# Shaping a minibinder against a DUF1566 protein

The target is a DUF1566 domain-containing protein from Gammaproteobacteria, possibly represented here by a single domain. The site of interest is a surface of β-strands and neighbouring loops, bearing aromatic, aliphatic and charged side chains.

Target sequence: MIKKLAVTLILPLLLTGCDQLSEKDRVLREQNFVRVTADGSIYTGSGNFAEDPWACVYDKSTGLHWEVKNAQPGLRAAKNTYTWHDPDMRKAYIGVPNGGSCTGSDCDAISFLKEVNKEGICGLSEWHLPENIEMGSIAFISKNKEIDPIFRNFFPNTQSADYWTSSTYAFQGGSAWAWDFKLGFDHVDWQKNPKHIRLVHGKVGDDYIKKNKNGLFGEKPERRE

Starting binder, 63 residues with three helices: MKGATDDEKIALFNKVWGNYHIEFRLKGVSSADYEELFNEVISGSEVWLTADEVADKIRELIA

Predicted structure:
Amino acid sequence: MIKKLAVTLILPLLLTGCDQLSEKDRVLREQNFVRVTADGSIYTGSGNFAEDPWACVYDKSTGLHWEVKNAQPGLRAAKNTYTWHDPDMRKAYIGVPNGGSCTGSDCDAISFLKEVNKEGICGLSEWHLPENIEMGSIAFISKNKEIDPIFRNFFPNTQSADYWTSSTYAFQGGSAWAWDFKLGFDHVDWQKNPKHIRLVHGKVGDDYIKKNKNGLFGEKPERRE
Amino acid sequence: MKGATDDEKIALFNKVWGNYHIEFRLKGVSSADYEELFNEVISGSEVWLTADEVADKIRELIA
Repeated sequence: MIKKLAVTLILPLLLTGCDQLSEKDRVLREQNFVRVTADGSIYTGSGNFAEDPWACVYDKSTGLHWEVKNAQPGLRAAKNTYTWHDPDMRKAYIGVPNGGSCTGSDCDAISFLKEVNKEGICGLSEWHLPENIEMGSIAFISKNKEIDPIFRNFFPNTQSADYWTSSTYAFQGGSAWAWDFKLGFDHVDWQKNPKHIRLVHGKVGDDYIKKNKNGLFGEKPERRE
Repeated sequence: MKGATDDEKIALFNKVWGNYHIEFRLKGVSSADYEELFNEVISGSEVWLTADEVADKIRELIA
């Protein structure tokens, strides 16, 4: 009686299912985050932010450092909002100065950025407003809408609302990309509308950009002119 | 959409884009498609659309 058990390699099914995000995928992603103290050293505290805070998060998967927001009022308060503003003369639309609700700076993106960079965060200077693709790197996108779109144990005080990116949207002048951390998606909105900000330090590598650059229509040669 | 302000057009499209983003991503839609989909659905319509009608038009385009 010869029954050979067919050993089916199911690894190809796992490889074809890589667009599904699970609780295991969340645990694996979380392992890339490192808490960093205000002086730039690796955090060794309790992990209770209220009692033993950290100032930024290092992401090993991207090489980026991320600003951690404070619950209390002040320059880096999580509840602060800012209008998008970049007075770079090479841009057709430069946004709106001081249109947000904040303390510690004028309530626009460039004024907040300049104030932060006077002293830096975690021993780092040259913080910037993240590009859309950079902000997306810390979002957790899941079919289960009850799963938090951000790792709140690393990014405490994250508001369930929009966060500005530096990425403009040329087709509708005076707009830019933002990330919604209520549902975990990016969209376009008017630069005049106040949103939260989380700053980033560093730059993603070219491999990350290539992986995330193409959409459904960007690859089709039969696009209408 | 005849008579709609730019604010109304963006708000309507963003509502659908956000509410259905997982469905659209499973079909291969990304941020790179936002402009083309907005133009085809919102800018290309002579009439006011509901959120459900916007979603249906997107589904037709990405099918």

Structures and outcomes alike are computed rather than measured, with each verdict reflecting how a model judges the interface. Every trial makes a substitution in the binder and is compared with the parent, the best design so far. The first parent is the starting design, which the model cannot place reliably on the target.

## Trial 1: Asn19→Gln

Asn19, in helix 1, has no dependable target partner, and glutamine lengthens its amide side chain. The substitution is predicted to be neutral, so the parent stays. Gln19 hydrogen-bonds to target Lys145, but through its own backbone, which may explain why the extra length adds little.

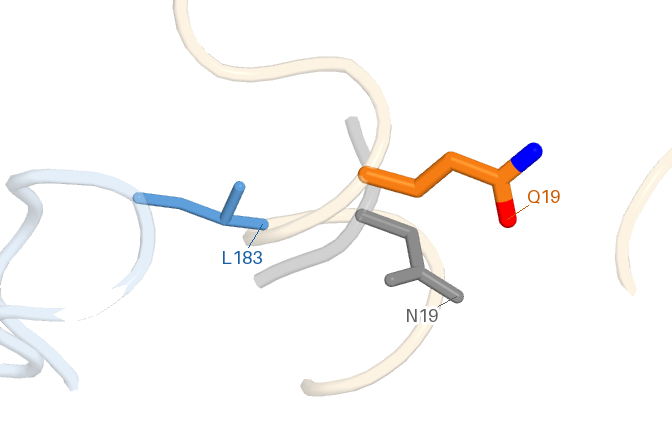
Asn19→Gln near target Leu183, with the old side chain gray, the new one orange and target residues blue. Throughout, dashed lines are the polar contacts of just the one model drawn; the text follows the consensus of the predictions, so the two can differ.

## Trial 2: Glu36→Trp

Glu36, an acidic residue in helix 2 with no assignable contacts, becomes a large aromatic. Predicted binding is essentially unchanged. The binder's placement remains uncertain, so added hydrophobic surface here seems insufficient to anchor it.

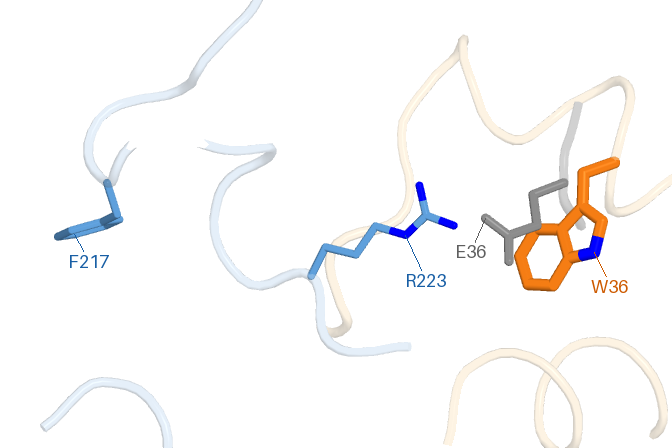
Glu36→Trp with target Phe217 and Arg223.

## Trial 3: Phe38→Pro

Proline replaces Phe38 in helix 2, whose contacts are likewise unknown. This variant is expected to be a weaker binder. It too docks unreliably, but losing a large hydrophobic side chain could loosen the binder's fold, and proline also interrupts helical hydrogen bonding.

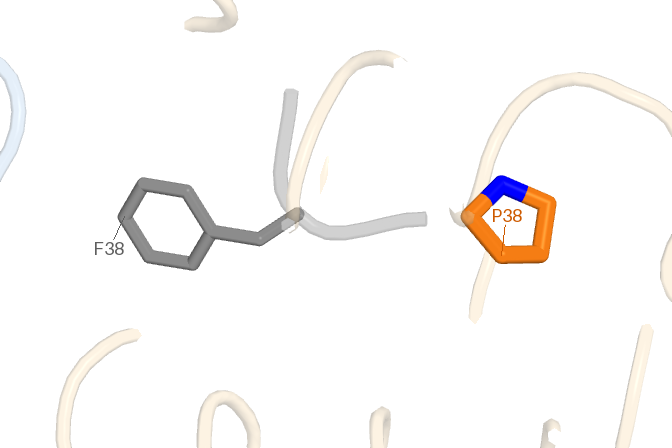
Phe38→Pro, with the old binder laid onto the new pose and no target residue close enough to draw.

## Trial 4: Ala32→Asp

Ala32, in helix 2 and without a known partner, gives way to a negative charge. The substitution is predicted to be tolerated, without gain. Aspartate can pair with basic residues, but no trustworthy arrangement emerges to support such a pairing.

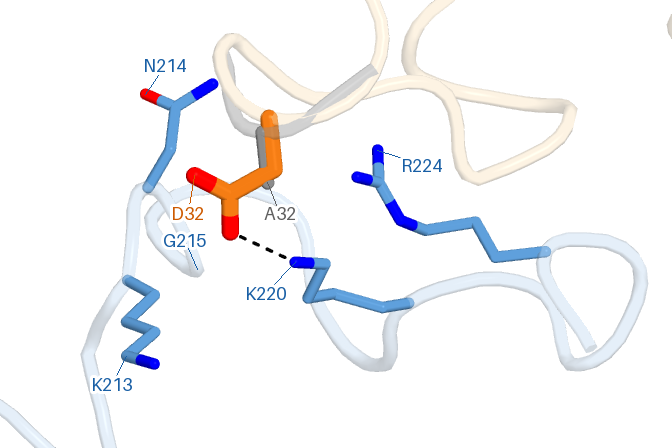
Ala32→Asp with target Lys213, Asn214, Lys220 and Arg224.

## Trial 5: Leu61→Ile

Leu61 lies in helix 3, with no established target contact. Swapping it for its isomer leaves predicted binding about the same. The docking stays unresolved, and the similar chemistry probably changes little.

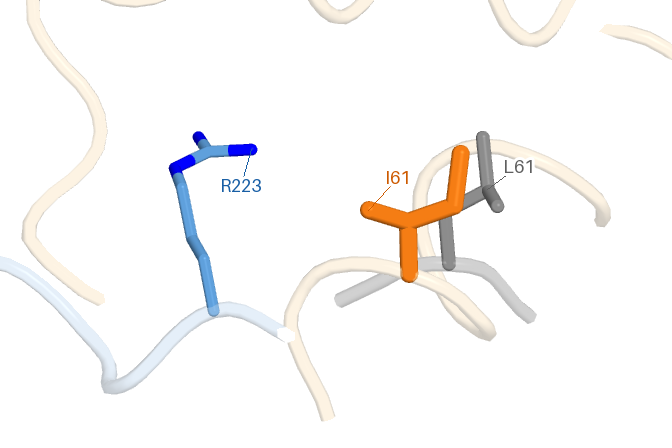
Leu61→Ile with target Arg223.

## Trial 6: Ile22→Met

In helix 1, branched Ile22, whose partners are undefined, becomes flexible methionine. The variant is expected to bind about as well as the parent. Both residues are hydrophobic, and flexibility does not appear to settle the binder's position.

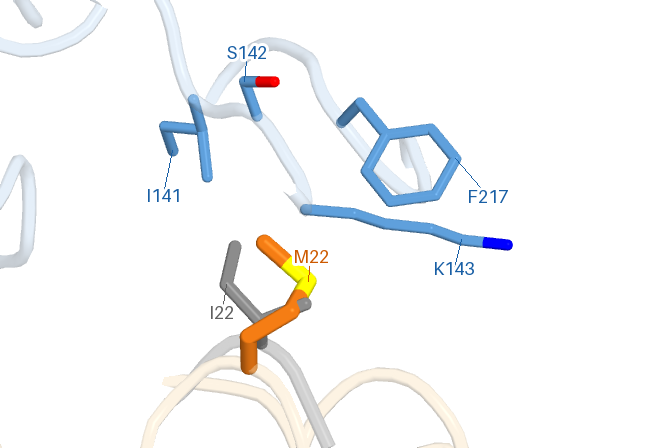
Ile22→Met with target Ile141, Ser142, Lys143 and Phe217.

## Trial 7: Asp33→Thr

Asp33, in helix 2, has no contacts that can yet be trusted, and threonine removes its charge. This is predicted to diminish binding. The variant's placement is also doubtful, so a useful role for the carboxylate is only a possibility.

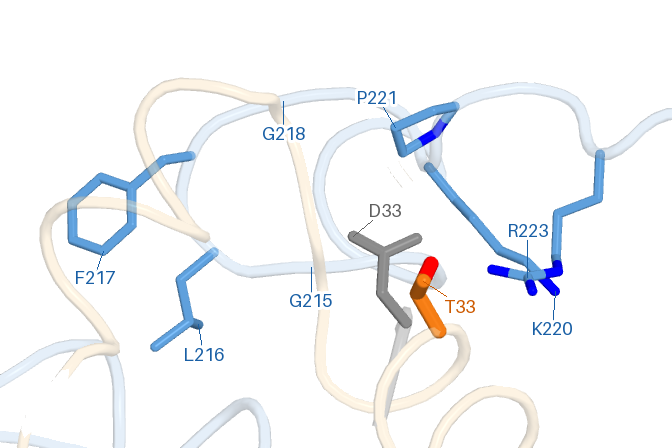
Asp33→Thr with the target loop containing Leu216, Phe217, Lys220 and Arg223.

## Trial 8: Phe38→Arg

Phe38, still without assignable partners, now becomes a charged residue. The substitution is predicted to be damaging, and no reliable complex forms in the model. Arginine suits helices well, so its sharing proline's outcome suggests that the hydrophobic ring itself matters.

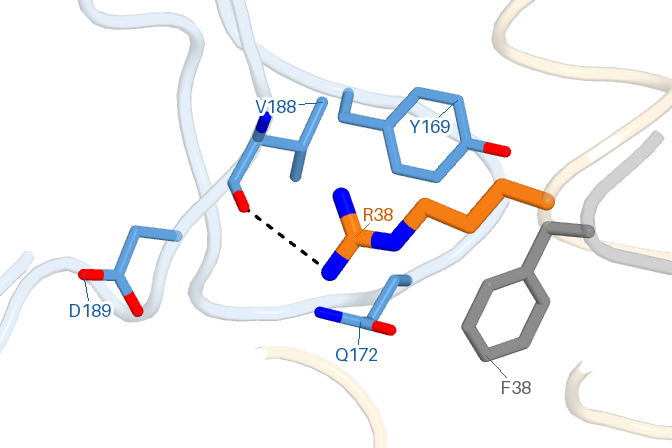
Phe38→Arg with target Tyr169, Gln172, Val188 and Asp189.

## Trial 9: Leu37→Ile

Leu37, another helix 2 residue with unknown contacts, becomes isoleucine. No real change in binding is predicted. Ile37 makes no persistent contact with the target, consistent with a minor role at the interface.

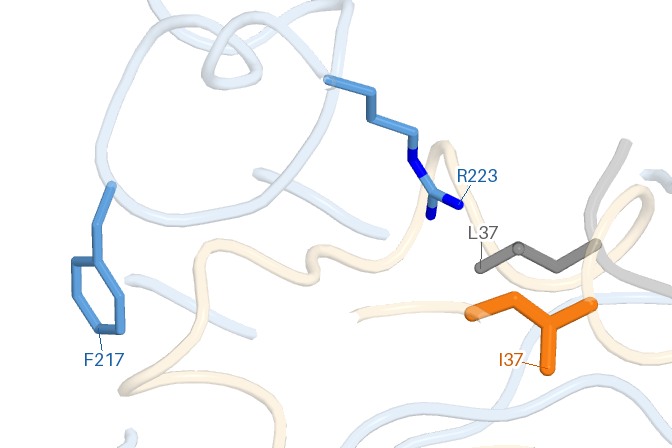
Leu37→Ile with target Phe217 and Arg223.

## Trial 10: Glu36→Thr

Glu36, with its partners still undefined, is replaced by a short, uncharged side chain. This is predicted to boost binding, and the variant becomes the parent. The binder now has a discernible position, with Thr36 resting against target Phe217. A compact residue may fit this arrangement better than glutamate or tryptophan.

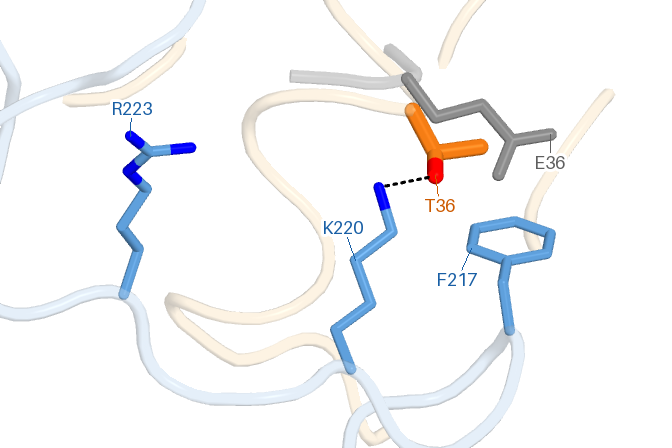
Glu36→Thr with target Phe217, Lys220 and Arg223.

## Trial 11: Arg25→Val

Arg25, in helix 1, lies against target Ile141. The valine variant is expected to be a much weaker binder. Its docking becomes uncertain, probably because valine has neither arginine's reach nor its capacity for polar interactions.

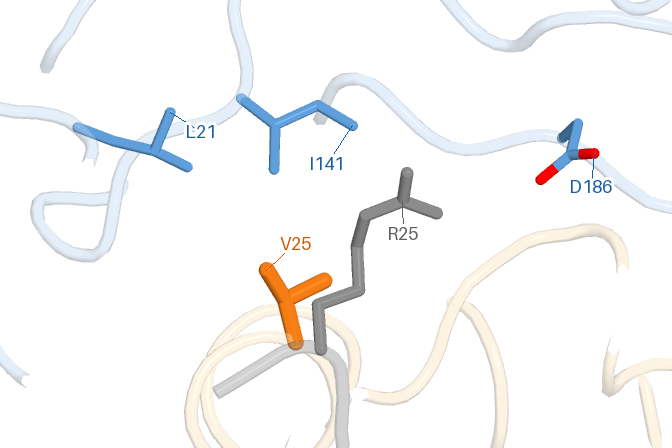
Arg25→Val with target Leu21, Ile141 and Asp186.

## Trial 12: Gly18→Glu

Gly18, in helix 1, just grazes target Leu183 and Phe185. Introducing glutamate is predicted to diminish binding. The model loses its defined placement, perhaps because a side chain crowds this close approach.

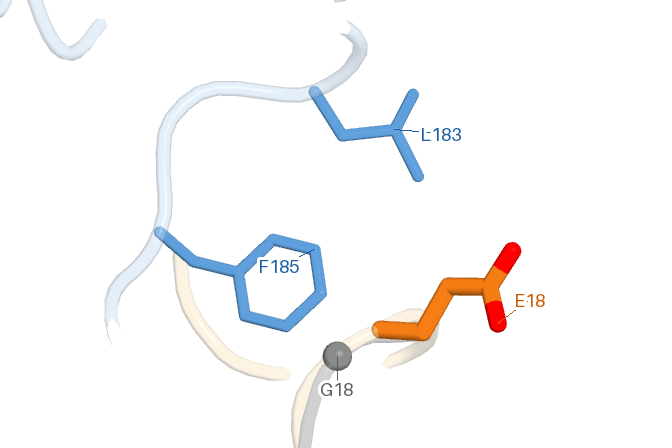
Gly18→Glu with target Leu183 and Phe185.

## Trial 13: Gly18→Leu

The same glycine, lightly touching target Leu183 and Phe185, becomes hydrophobic leucine. This variant is expected to be a weaker binder, and again it cannot be placed reliably. With charged and nonpolar replacements both losing ground, lack of room is the likelier explanation.

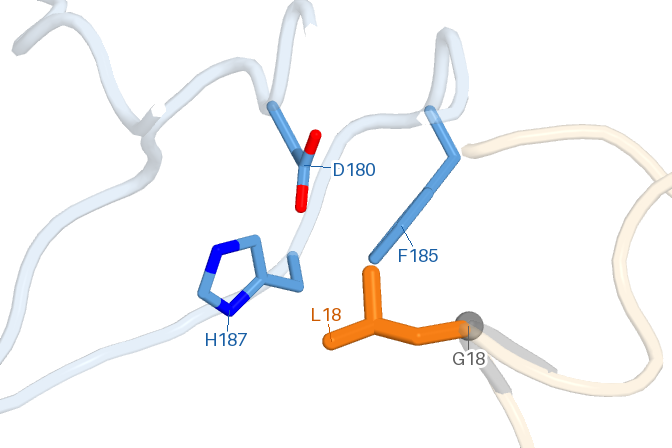
Gly18→Leu, laid onto the earlier design's pose, with target Asp180, Phe185 and His187.

## Trial 14: Tyr34→Thr

Tyr34, in helix 2, nestles against target Tyr169, Trp177 and Val188. Replacing it with threonine is predicted to be highly advantageous, and this design, carrying Thr34 and Thr36, becomes the parent.

Thr34 has no lasting target contact, but the whole binder shifts. In helix 1, Asp6 and Lys9 now meet target Gln172, and Ile10 meets target Val188. Binder Trp17 leaves target Phe185 and His187, while binder His21 loses its hydrogen bond to the backbone of target Leu183. The tyrosine may have occupied a patch that helix 1 uses to better effect, so even a well-packed residue can hold a design back.

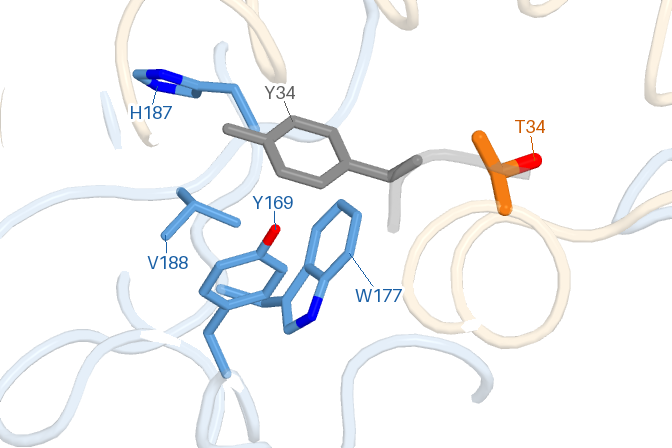
Tyr34→Thr with target Tyr169, Trp177, His187 and Val188.

## Trial 15: Thr36→Glu

Thr36 now only brushes target Phe171. Restoring the original glutamate is predicted to be tolerated, with no improvement, so threonine stays. Glu36 makes the same faint contact, suggesting that threonine's earlier benefit belonged to the earlier binding arrangement.

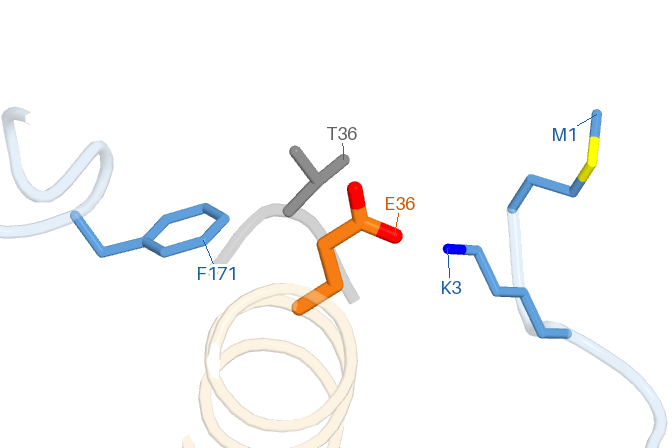
Thr36→Glu with target Met1, Lys3 and Phe171.

## Trial 16: Asn39→Glu

Asn39, in helix 2, leans on target Phe171. With glutamate there, expected binding is about the same, and the parent is kept. Glu39 touches the same ring, so this contact apparently accepts either an amide or an acid.

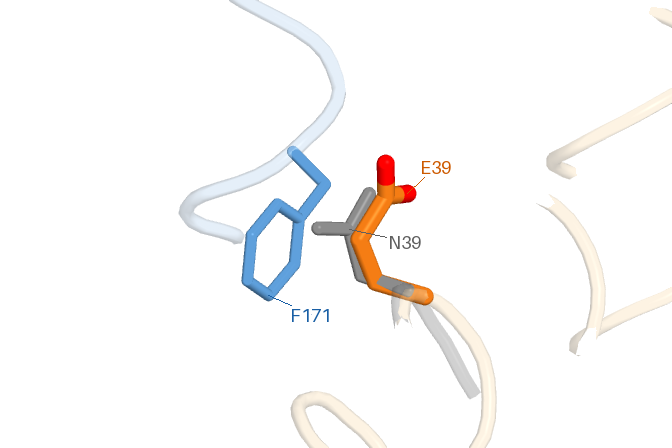
Asn39→Glu with target Phe171.

## Trial 17: Phe13→Ile

Phe13, in helix 1, covers target Tyr169, Trp177 and Val188, the patch Tyr34 once held. Isoleucine is predicted to make little difference, and phenylalanine stays. Ile13 keeps the aromatic partners but loses Val188, while binder Asn14 gains contact with target His187. Hydrophobic character may matter more here than a ring.

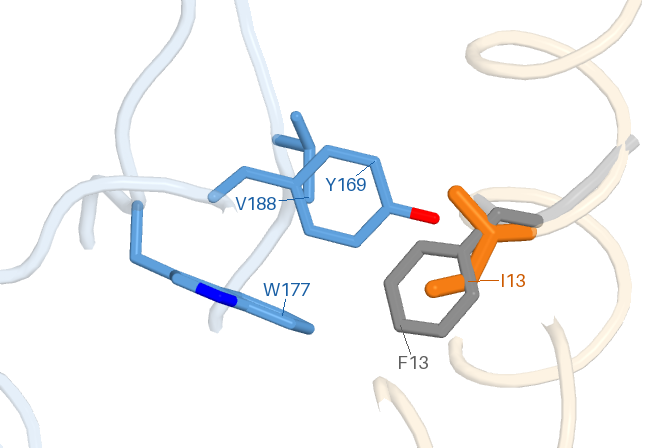
Phe13→Ile with target Tyr169, Trp177 and Val188.

## The final design

The best design is that of trial 14, Tyr34→Thr + Glu36→Thr relative to the start. It is expected to be a much stronger binder than the starting design, and its interface is modelled with confidence.

Final sequence: MKGATDDEKIALFNKVWGNYHIEFRLKGVSSADTETLFNEVISGSEVWLTADEVADKIRELIA

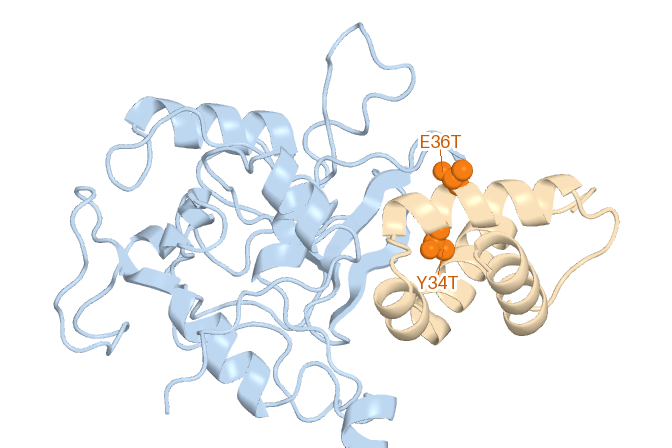
The whole final complex, target pale blue and binder pale orange, with the side chains changed from the start as orange spheres.

## What this target wants from a binder

The predictions favor hydrophobic side chains from helix 1 across the target's strands. Binder Ile10 meets target Val188 and Trp190, and position 13, as phenylalanine or isoleucine, covers target Tyr169 and Trp177. Binder Trp17 rests on target Trp177 and hydrogen-bonds to target Asp186. Farther along, binder His21, Ile22 and Leu26 contact target Phe185, Ile141 and Leu216, respectively.

Polar groups complete the modelled interface. Binder Arg25 combines packing on target Ile141 and Leu216 with a salt bridge to Asp186 and hydrogen bonds to Asn214, a role that suits a long, basic side chain. Binder Asp33 pairs with target Lys213, favoring an acid. Hydrogen bonds also link binder Asp7 to target Trp190, Asn14 to the Val188 backbone, Ser31 to Asn132 and Asp186, and Glu35 to Trp177 and the Ala170 backbone. Many of these binder positions are never varied, so their importance is inferred from structure alone.

The predictions favor threonine over tyrosine at binder position 34, while positions 36 and 39 appear permissive in the final arrangement. They argue against shortening Arg25 to valine, neutralizing Asp33, adding bulk at Gly18, or replacing Phe38 with proline or arginine, although all of those trials precede the binder's shift in position.